Student: The target is a bacterial acyl carrier protein associated with serine palmitoyltransferase: MNEYQTILEALTEILQPYVPEGQAVNKDTDLVADLGLDSLKVMKILESAEDRFDISIPLNVLPDVRTVNDFVLQIKNLDGSG

The starting binder is a nanobody: QVQLQESGGGLVQPGGSLRLSCAASGSIFPFDIMGWYRQDPGKGRELVALILIGGATKYAGSVKGRFTISRDNAKNTVYLEMSSLKPEDTAVYYCNALLLEEYKGWELFWGQGTQVTVSS

Structure prediction before any mutation:
Amino acid sequence: MNEYQTILEALTEILQPYVPEGQAVNKDTDLVADLGLDSLKVMKILESAEDRFDISIPLNVLPDVRTVNDFVLQIKNLDGSG
Amino acid sequence: QVQLQESGGGLVQPGGSLRLSCAASGSIFPFDIMGWYRQDPGKGRELVALILIGGATKYAGSVKGRFTISRDNAKNTVYLEMSSLKPEDTAVYYCNALLLEEYKGWELFWGQGTQVTVSS
């Protein structure tokens, strides 16, 4: 099962409205340094991810989330923590 | 060094009101996000309310209409006004704050907690 890739693709779609024109998004993209996300944008992205994956994302994950890859891994952990 | 200190907890009867405060020291900049979580014994912390530096708020469904979060950026303080309190609101309430730093990313701070008990 390629759960990682499924999450990565969905998260990339969620991120698209916040990506500067002409900039690519991949697993190594830095959410702050490359995309310039502020607290409002981050909260909107978290809300979209919660809805898309039907999970609850506590804010205490944020210190561990720098790149898209980090975010995918946090979502995977929260979704699969059964 | 950032420290968060809650106050305003206590014992109150059902239907009553309390106002929680949380003052931060050790930071010269306003936090990007401040909020309140609560914890029942044996459970994880659950979100009660958040407020962003620009004033946008988010509430747990169970407290909408009864609780109001606000912040005073000049004092680095967040408030939770709780009204129409119910026994199920009984919990330890924790203040938190997040700071986004360009080079460090997100930094999360927690207070020590204040007990709110709603009982006759």

Where do they meet?

Tutor: The complexes here are models, and every binding outcome is a prediction drawn from them, not a measurement. Numbering runs sequentially along each chain, with no antibody scheme, and residues are the binder's unless called the target's.

The site includes target S39, L40, V42, M43, E50, L59, N60, L62 and P63 in helices, and target V32, A33, L37, D38 and R66 in loops. All three binding loops reach it: CDR1 through I33, CDR2 through L50, L52 and K58, and CDR3 through L98, L100, W106 and L108. Each variant is compared with its parent, the best design so far.

Student: D32 in CDR1 only grazes target S39. What does D32Y do?

Tutor: Computed binding goes down sharply, and the model cannot place the nanobody reliably. The bulky tyrosine ring may not fit so near the target helix. The starting design remains the parent.

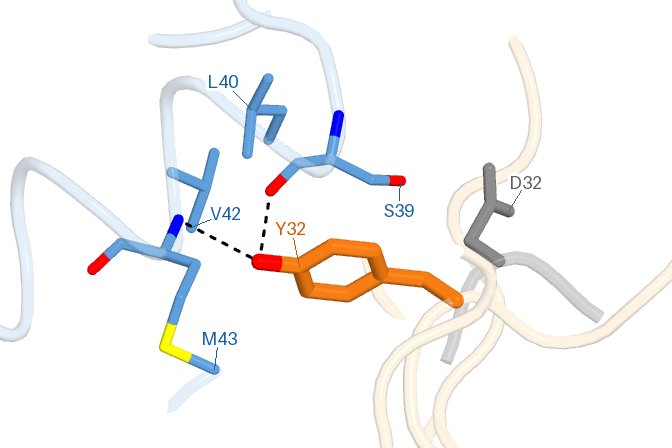
D32Y is shown with the old side chain in gray, the new one in orange, and target S39, L40, V42 and M43 in blue. Dashes in these pictures mark polar contacts in a single prediction; the discussion ignores those that don't recur across predictions.

Student: What about L50H, K58L and Y103W? L50 rests on target M43 and L59, K58 forms a salt bridge with target E50, and Y103 in CDR3 brushes target R66.

Tutor: This variant scores below the parent. H50 and W103 keep the same partners, but L58 has no lasting contact. Losing the salt bridge could be the cost, as could placing a polar histidine against hydrophobic side chains.

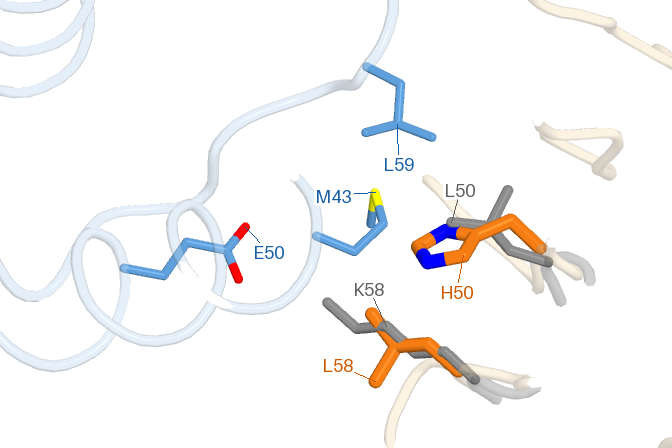
L50H and K58L appear with target M43, E50 and L59.

Student: L52 lies against target S39, L40 and M43. Suppose L52K comes with Y103T, beside target R66?

Tutor: The pair is expected to hurt badly, and no dependable binding arrangement emerges. Burying lysine's charge against leucine and methionine is a plausible cause, though its effect isn't separated from the threonine's.

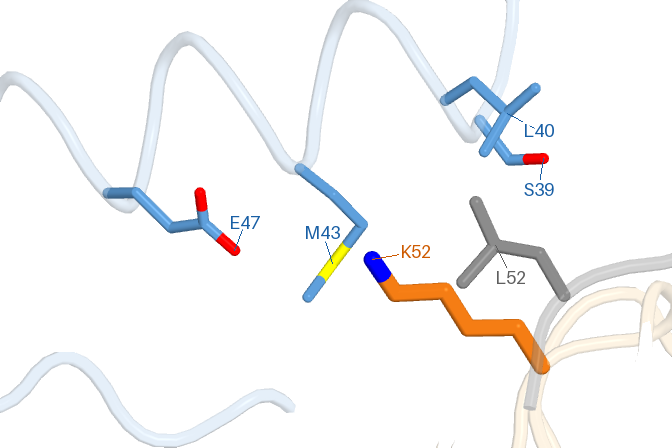
L52K is drawn with target S39, L40, M43 and E47.

Student: In CDR3, L100 contacts target V32, Y103 skims target R66, and L108 meets target N60 and P63. How do L100N, Y103R and L108V fare?

Tutor: They make a poorer predicted binder, whose position on the target is uncertain. Both leucine replacements reduce hydrophobic surface, and R103 might repel target R66, so there are several possible causes.

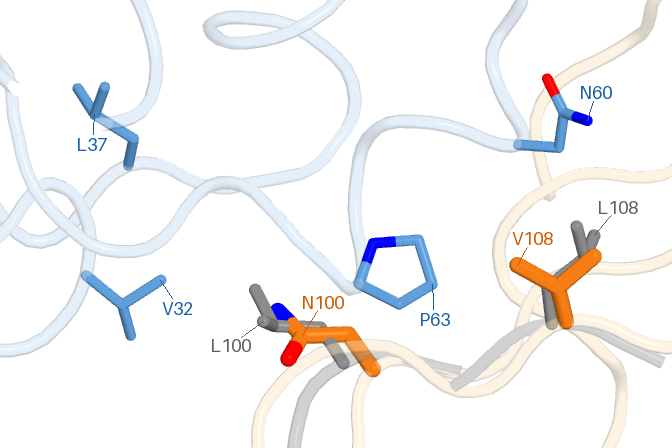
L108V and L100N are shown with target V32, L37, N60 and P63.

Student: And L50F, L52E and L98S? Between them, the CDR2 leucines cover target S39, L40, M43 and L59, while L98 sits on target L59 and L62.

Tutor: Computed binding falls steeply, with no convincing complex to inspect. Adding bulk, introducing a charge and removing a hydrophobic side chain together probably disrupt the center of the interface.

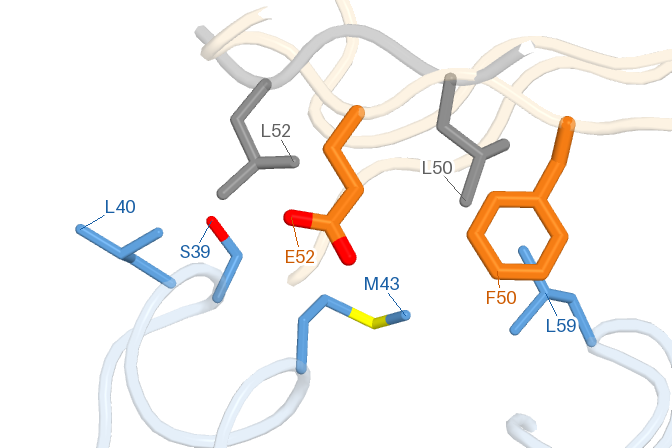
L52E and L50F appear with target S39, L40, M43 and L59.

Student: Take D32N, L100D and Y103F. L100 leans on target V32, while D32 and Y103 just reach target S39 and R66, respectively.

Tutor: These changes are expected to hurt, so the parent is still the starting design. The nanobody shifts: N32 and D100 both hydrogen-bond to target S39, N32 meets target L40, and F103 grazes target V32. However, D100 sits near target D38, another negative charge, and L52 loses target S39. Repulsion and displaced packing may outweigh the new hydrogen bonds.

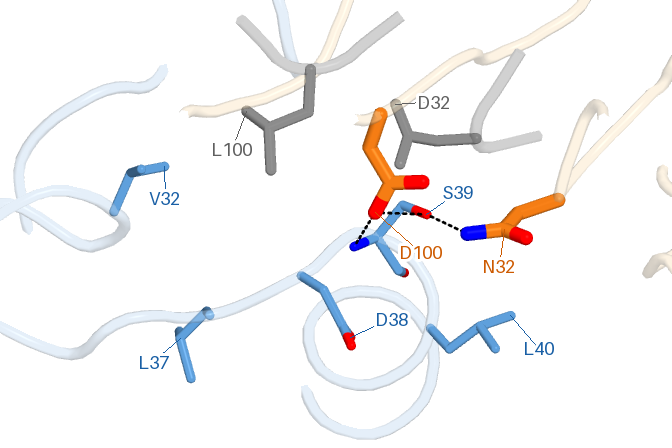
L100D and D32N are drawn with target V32, L37, D38, S39 and L40.

Student: What of G54S, A56P and L98F? In CDR2, G54 has no regular partner and A56 brushes target L40; L98 contacts target L59 and L62.

Tutor: Computed binding goes up, and this variant becomes the parent. F98 keeps both target leucines, while S54 and P56 lightly touch target L40. The larger ring may fill the hydrophobic patch better, or proline may steady CDR2, but no single change can take the credit.

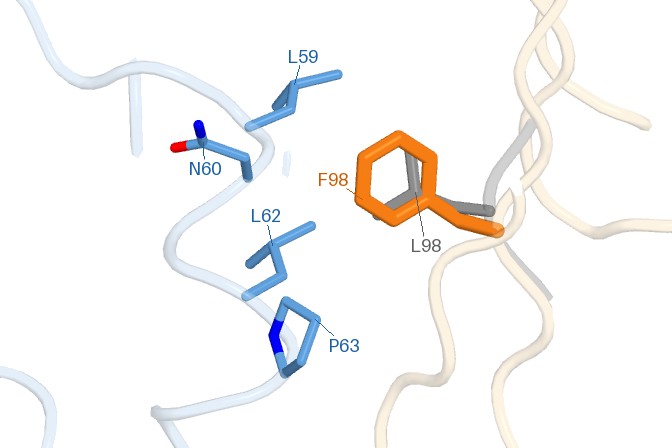
L98F is shown with target L59, N60, L62 and P63.

Student: F98 now rests on target L59 and L62, and L108 on target N60. What happens with F98V and L108T?

Tutor: The variant scores far below the parent. V98 has no stable contact, and T108 meets target P63 instead of target N60. Valine is probably too short to reach the leucines, though the threonine may contribute too.

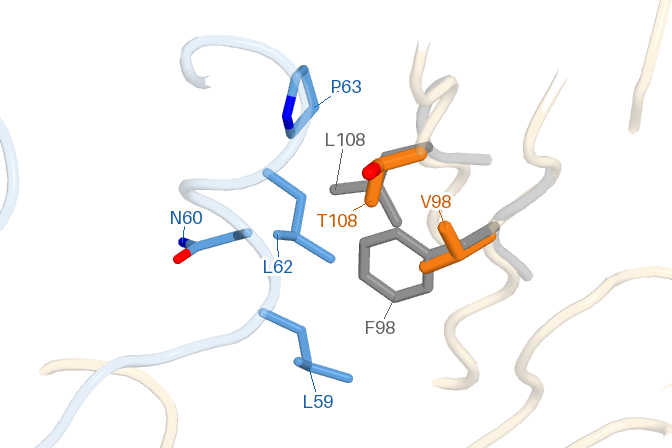
F98V and L108T appear with target L59, N60, L62 and P63.

Student: How about F98L, on that same leucine patch, with E101H in CDR3, where the glutamate grazes target R66?

Tutor: Computed binding goes down. L98 still reaches target L59 and L62, but H101 has no steady partner. Contacts gained elsewhere, including a hydrogen bond from Y37 to the backbone of target L59, don't compensate. This fits a preference for phenylalanine, although removing a negative charge near an arginine could also matter.

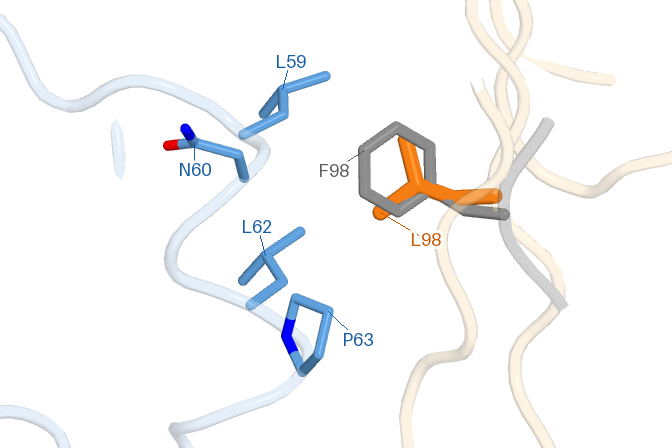
F98L is drawn with target L59, N60, L62 and P63.

Student: S54 makes only glancing contact with target L40. What does S54P do alone?

Tutor: It gives a much poorer predicted binder. P54 loses that contact, and both I33 and L52 leave target S39, although D32 settles against it and I33 gains target M43. Proline restricts the backbone, so it may reshape CDR2 and disturb its neighbors.

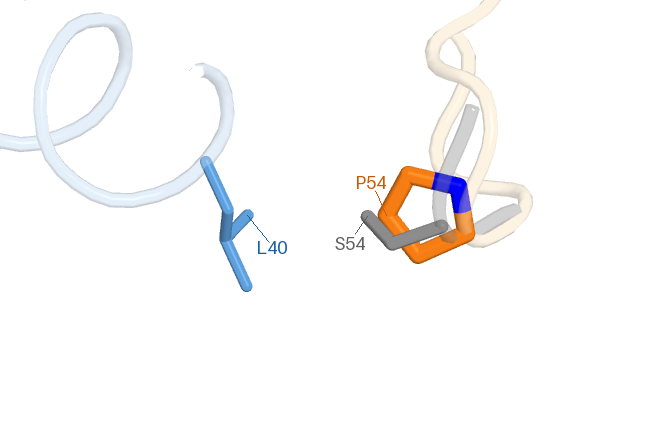
S54P is shown with target L40.

Student: And L52F, where leucine nestles against target S39, L40 and M43?

Tutor: That change is expected to hurt greatly. F52 keeps the same partners, and K58 even gains a salt bridge with target E47, so the contacts don't explain the drop. Perhaps this spot suits leucine's shape more than hydrophobic bulk in general.

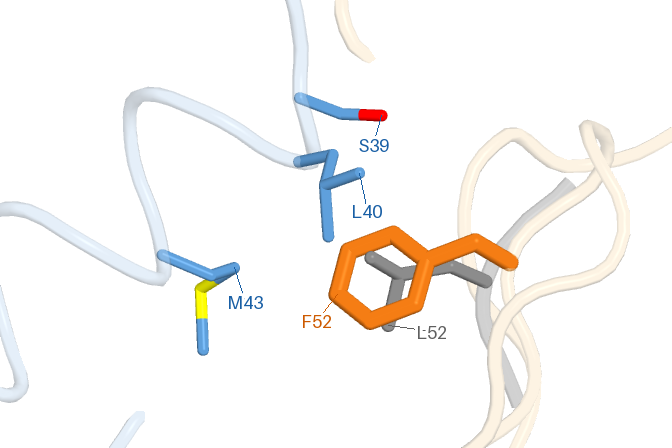
L52F appears with target S39, L40 and M43.

Student: What if F98Q and L108P replace the ring on target L59 and L62 and the leucine on target N60?

Tutor: Computed binding drops a long way. Q98 hydrogen-bonds to the backbone of target L59, and both new residues touch target P63, but the ring's packing against the leucines is gone. A hydrogen bond is probably a poor exchange for that, and proline may also strain CDR3.

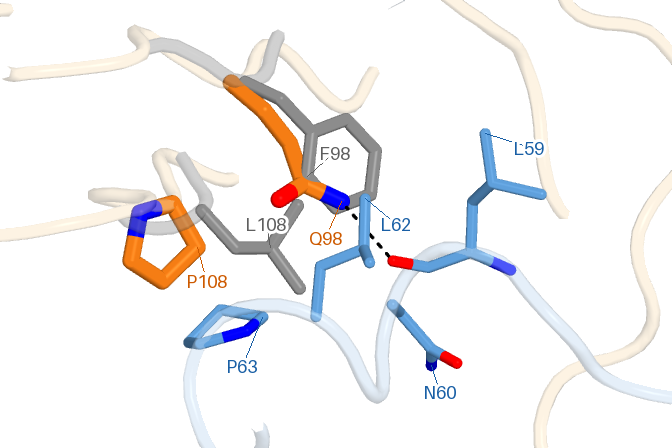
F98Q and L108P are drawn with target L59, N60, L62 and P63.

Student: Staying with the leucine on target N60, how does L108Q fare alone?

Tutor: It scores above the parent and is carried forward. Q108 still lies against target N60, so no new contact accounts for the gain. A long side chain with a polar tip may simply suit this asparagine neighbor better.

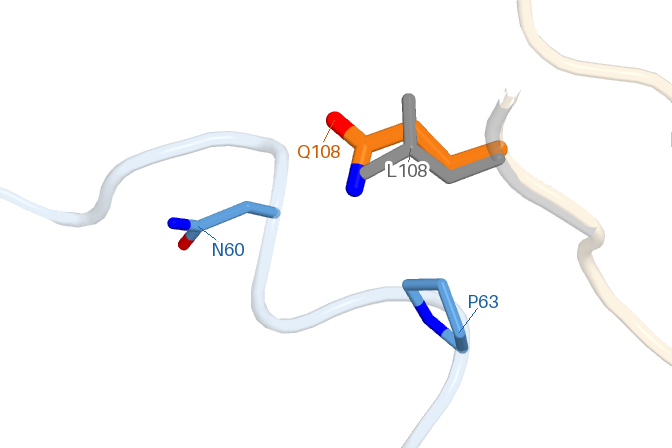
L108Q is shown with target N60 and P63.

Student: Consider L52I, L100V and W106F. L52 contacts target S39, L40 and M43, L100 meets target V32, and W106 covers target S39, V42 and L62.

Tutor: Together they make a far poorer predicted binder. I52 keeps its partners, V100 adds target S39, and F106 trades target S39 for target V32. Since most contacts persist, the cause is unclear; a smaller ring and differently branched side chains may fit less snugly.

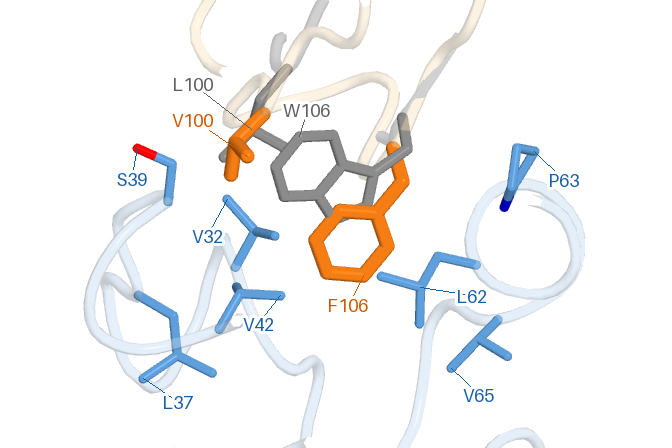
W106F and L100V appear with target V32, L37, S39, V42, L62, P63 and V65.

Student: What about L50I, L52P and L100I? In this parent, L50 touches target M43, L52 spans target S39, L40 and M43, and L100 sits on target V32.

Tutor: The variant scores far below the parent, and its placement is too uncertain to read contacts from. Proline could distort the backbone at position 52, though either isoleucine may add to the loss.

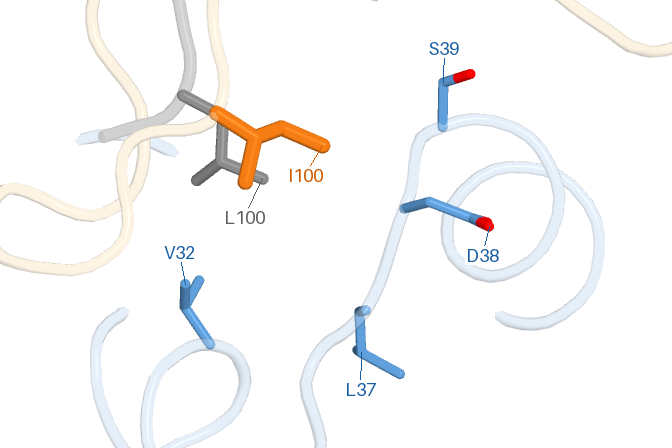
L100I is drawn with target V32, L37, D38 and S39.

Student: The parent's Y103 hydrogen-bonds through its backbone to target R66. What does Y103G do?

Tutor: Computed binding is essentially unchanged, and the parent keeps its tyrosine. G103 only brushes target R66, suggesting that neither the ring nor that hydrogen bond contributes much overall.

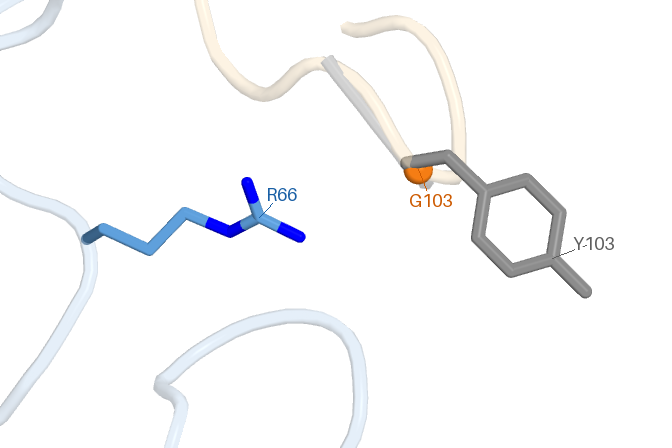
Y103G is shown with target R66.

Student: And E102W with Q108T? E102 in CDR3 lightly touches target V32 and R66, while Q108 rests on target N60.

Tutor: The pair is expected to hurt. The backbone of W102 hydrogen-bonds to target R66, while T108 contacts target P63 in place of target N60. Threonine may lack glutamine's reach, or the lost charge near the arginine may matter.

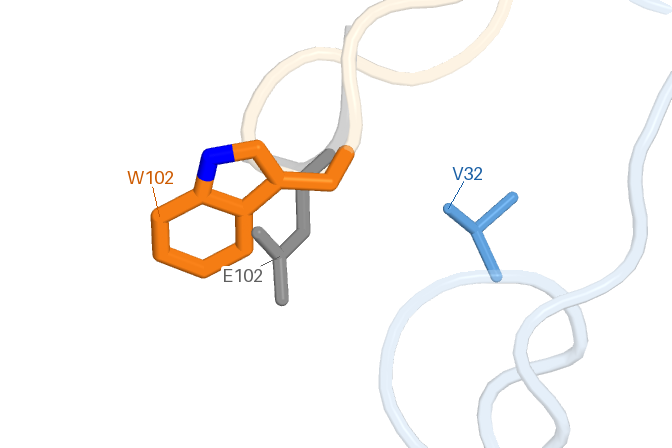
E102W appears with target V32.

Student: What do F29S in CDR1 and E107T in CDR3 do? Neither old residue touches the target consistently.

Tutor: Computed binding goes up, and both changes are kept. Neither new residue has a steady target partner, so the contacts offer no explanation. An indirect effect on loop shape or overall charge is possible.

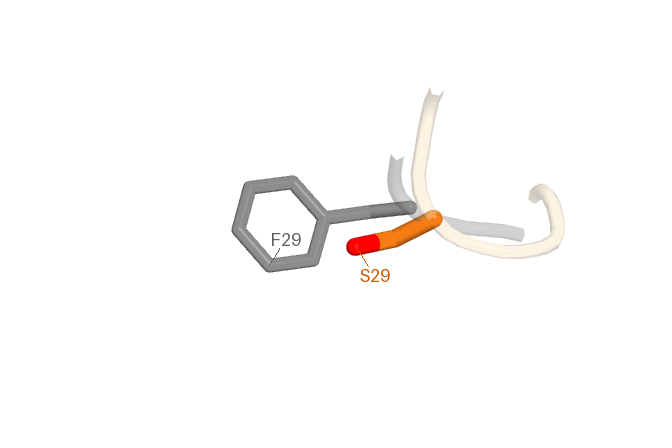
F29S is shown with no target residue close enough to draw.

Student: Which design comes out best overall?

Tutor: The one carrying F29S, G54S, A56P, L98F, E107T and L108Q: QVQLQESGGGLVQPGGSLRLSCAASGSISPFDIMGWYRQDPGKGRELVALILISGPTKYAGSVKGRFTISRDNAKNTVYLEMSSLKPEDTAVYYCNAFLLEEYKGWTQFWGQGTQVTVSS

It is a far better predicted binder than the starting design, and its interface is modeled with confidence.

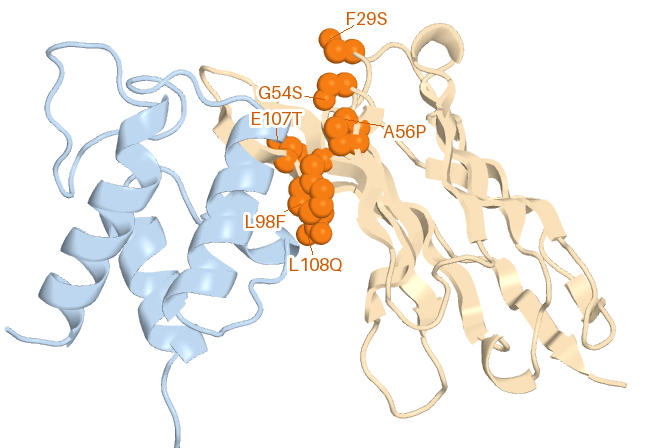
The whole final complex has the target in pale blue, the binder in pale orange, and side chains that differ from the start as orange spheres.

Student: So what does this target want from a binder?

Tutor: The predictions favor a closely fitted hydrophobic center. I33 lies on target S39 and L59, L50 on target M43, and L52 on target S39, L40 and M43. In CDR3, F98 covers target L59, L62 and P63, W106 covers target S39, V42 and L62, and L100 meets target V32 and D38. Leucine is preferred at 50, 52 and 100, and large aromatic rings at 98 and 106, though among these only position 52 is changed in isolation.

At the edge, they favor glutamine at 108 beside target N60, while position 103 tolerates losing its side chain. K58, E101 and E102 may be worth keeping, but that evidence comes from combined changes.

They argue against charge or extra bulk at 52, tyrosine at 32, small or polar residues at 98, and an acid at 100 near target D38. Proline depends on position: the best design has it at 56, yet it is expected to hurt badly at 54. Above all, the predictions favor preserving the hydrophobic fit over trading it for extra hydrogen bonds.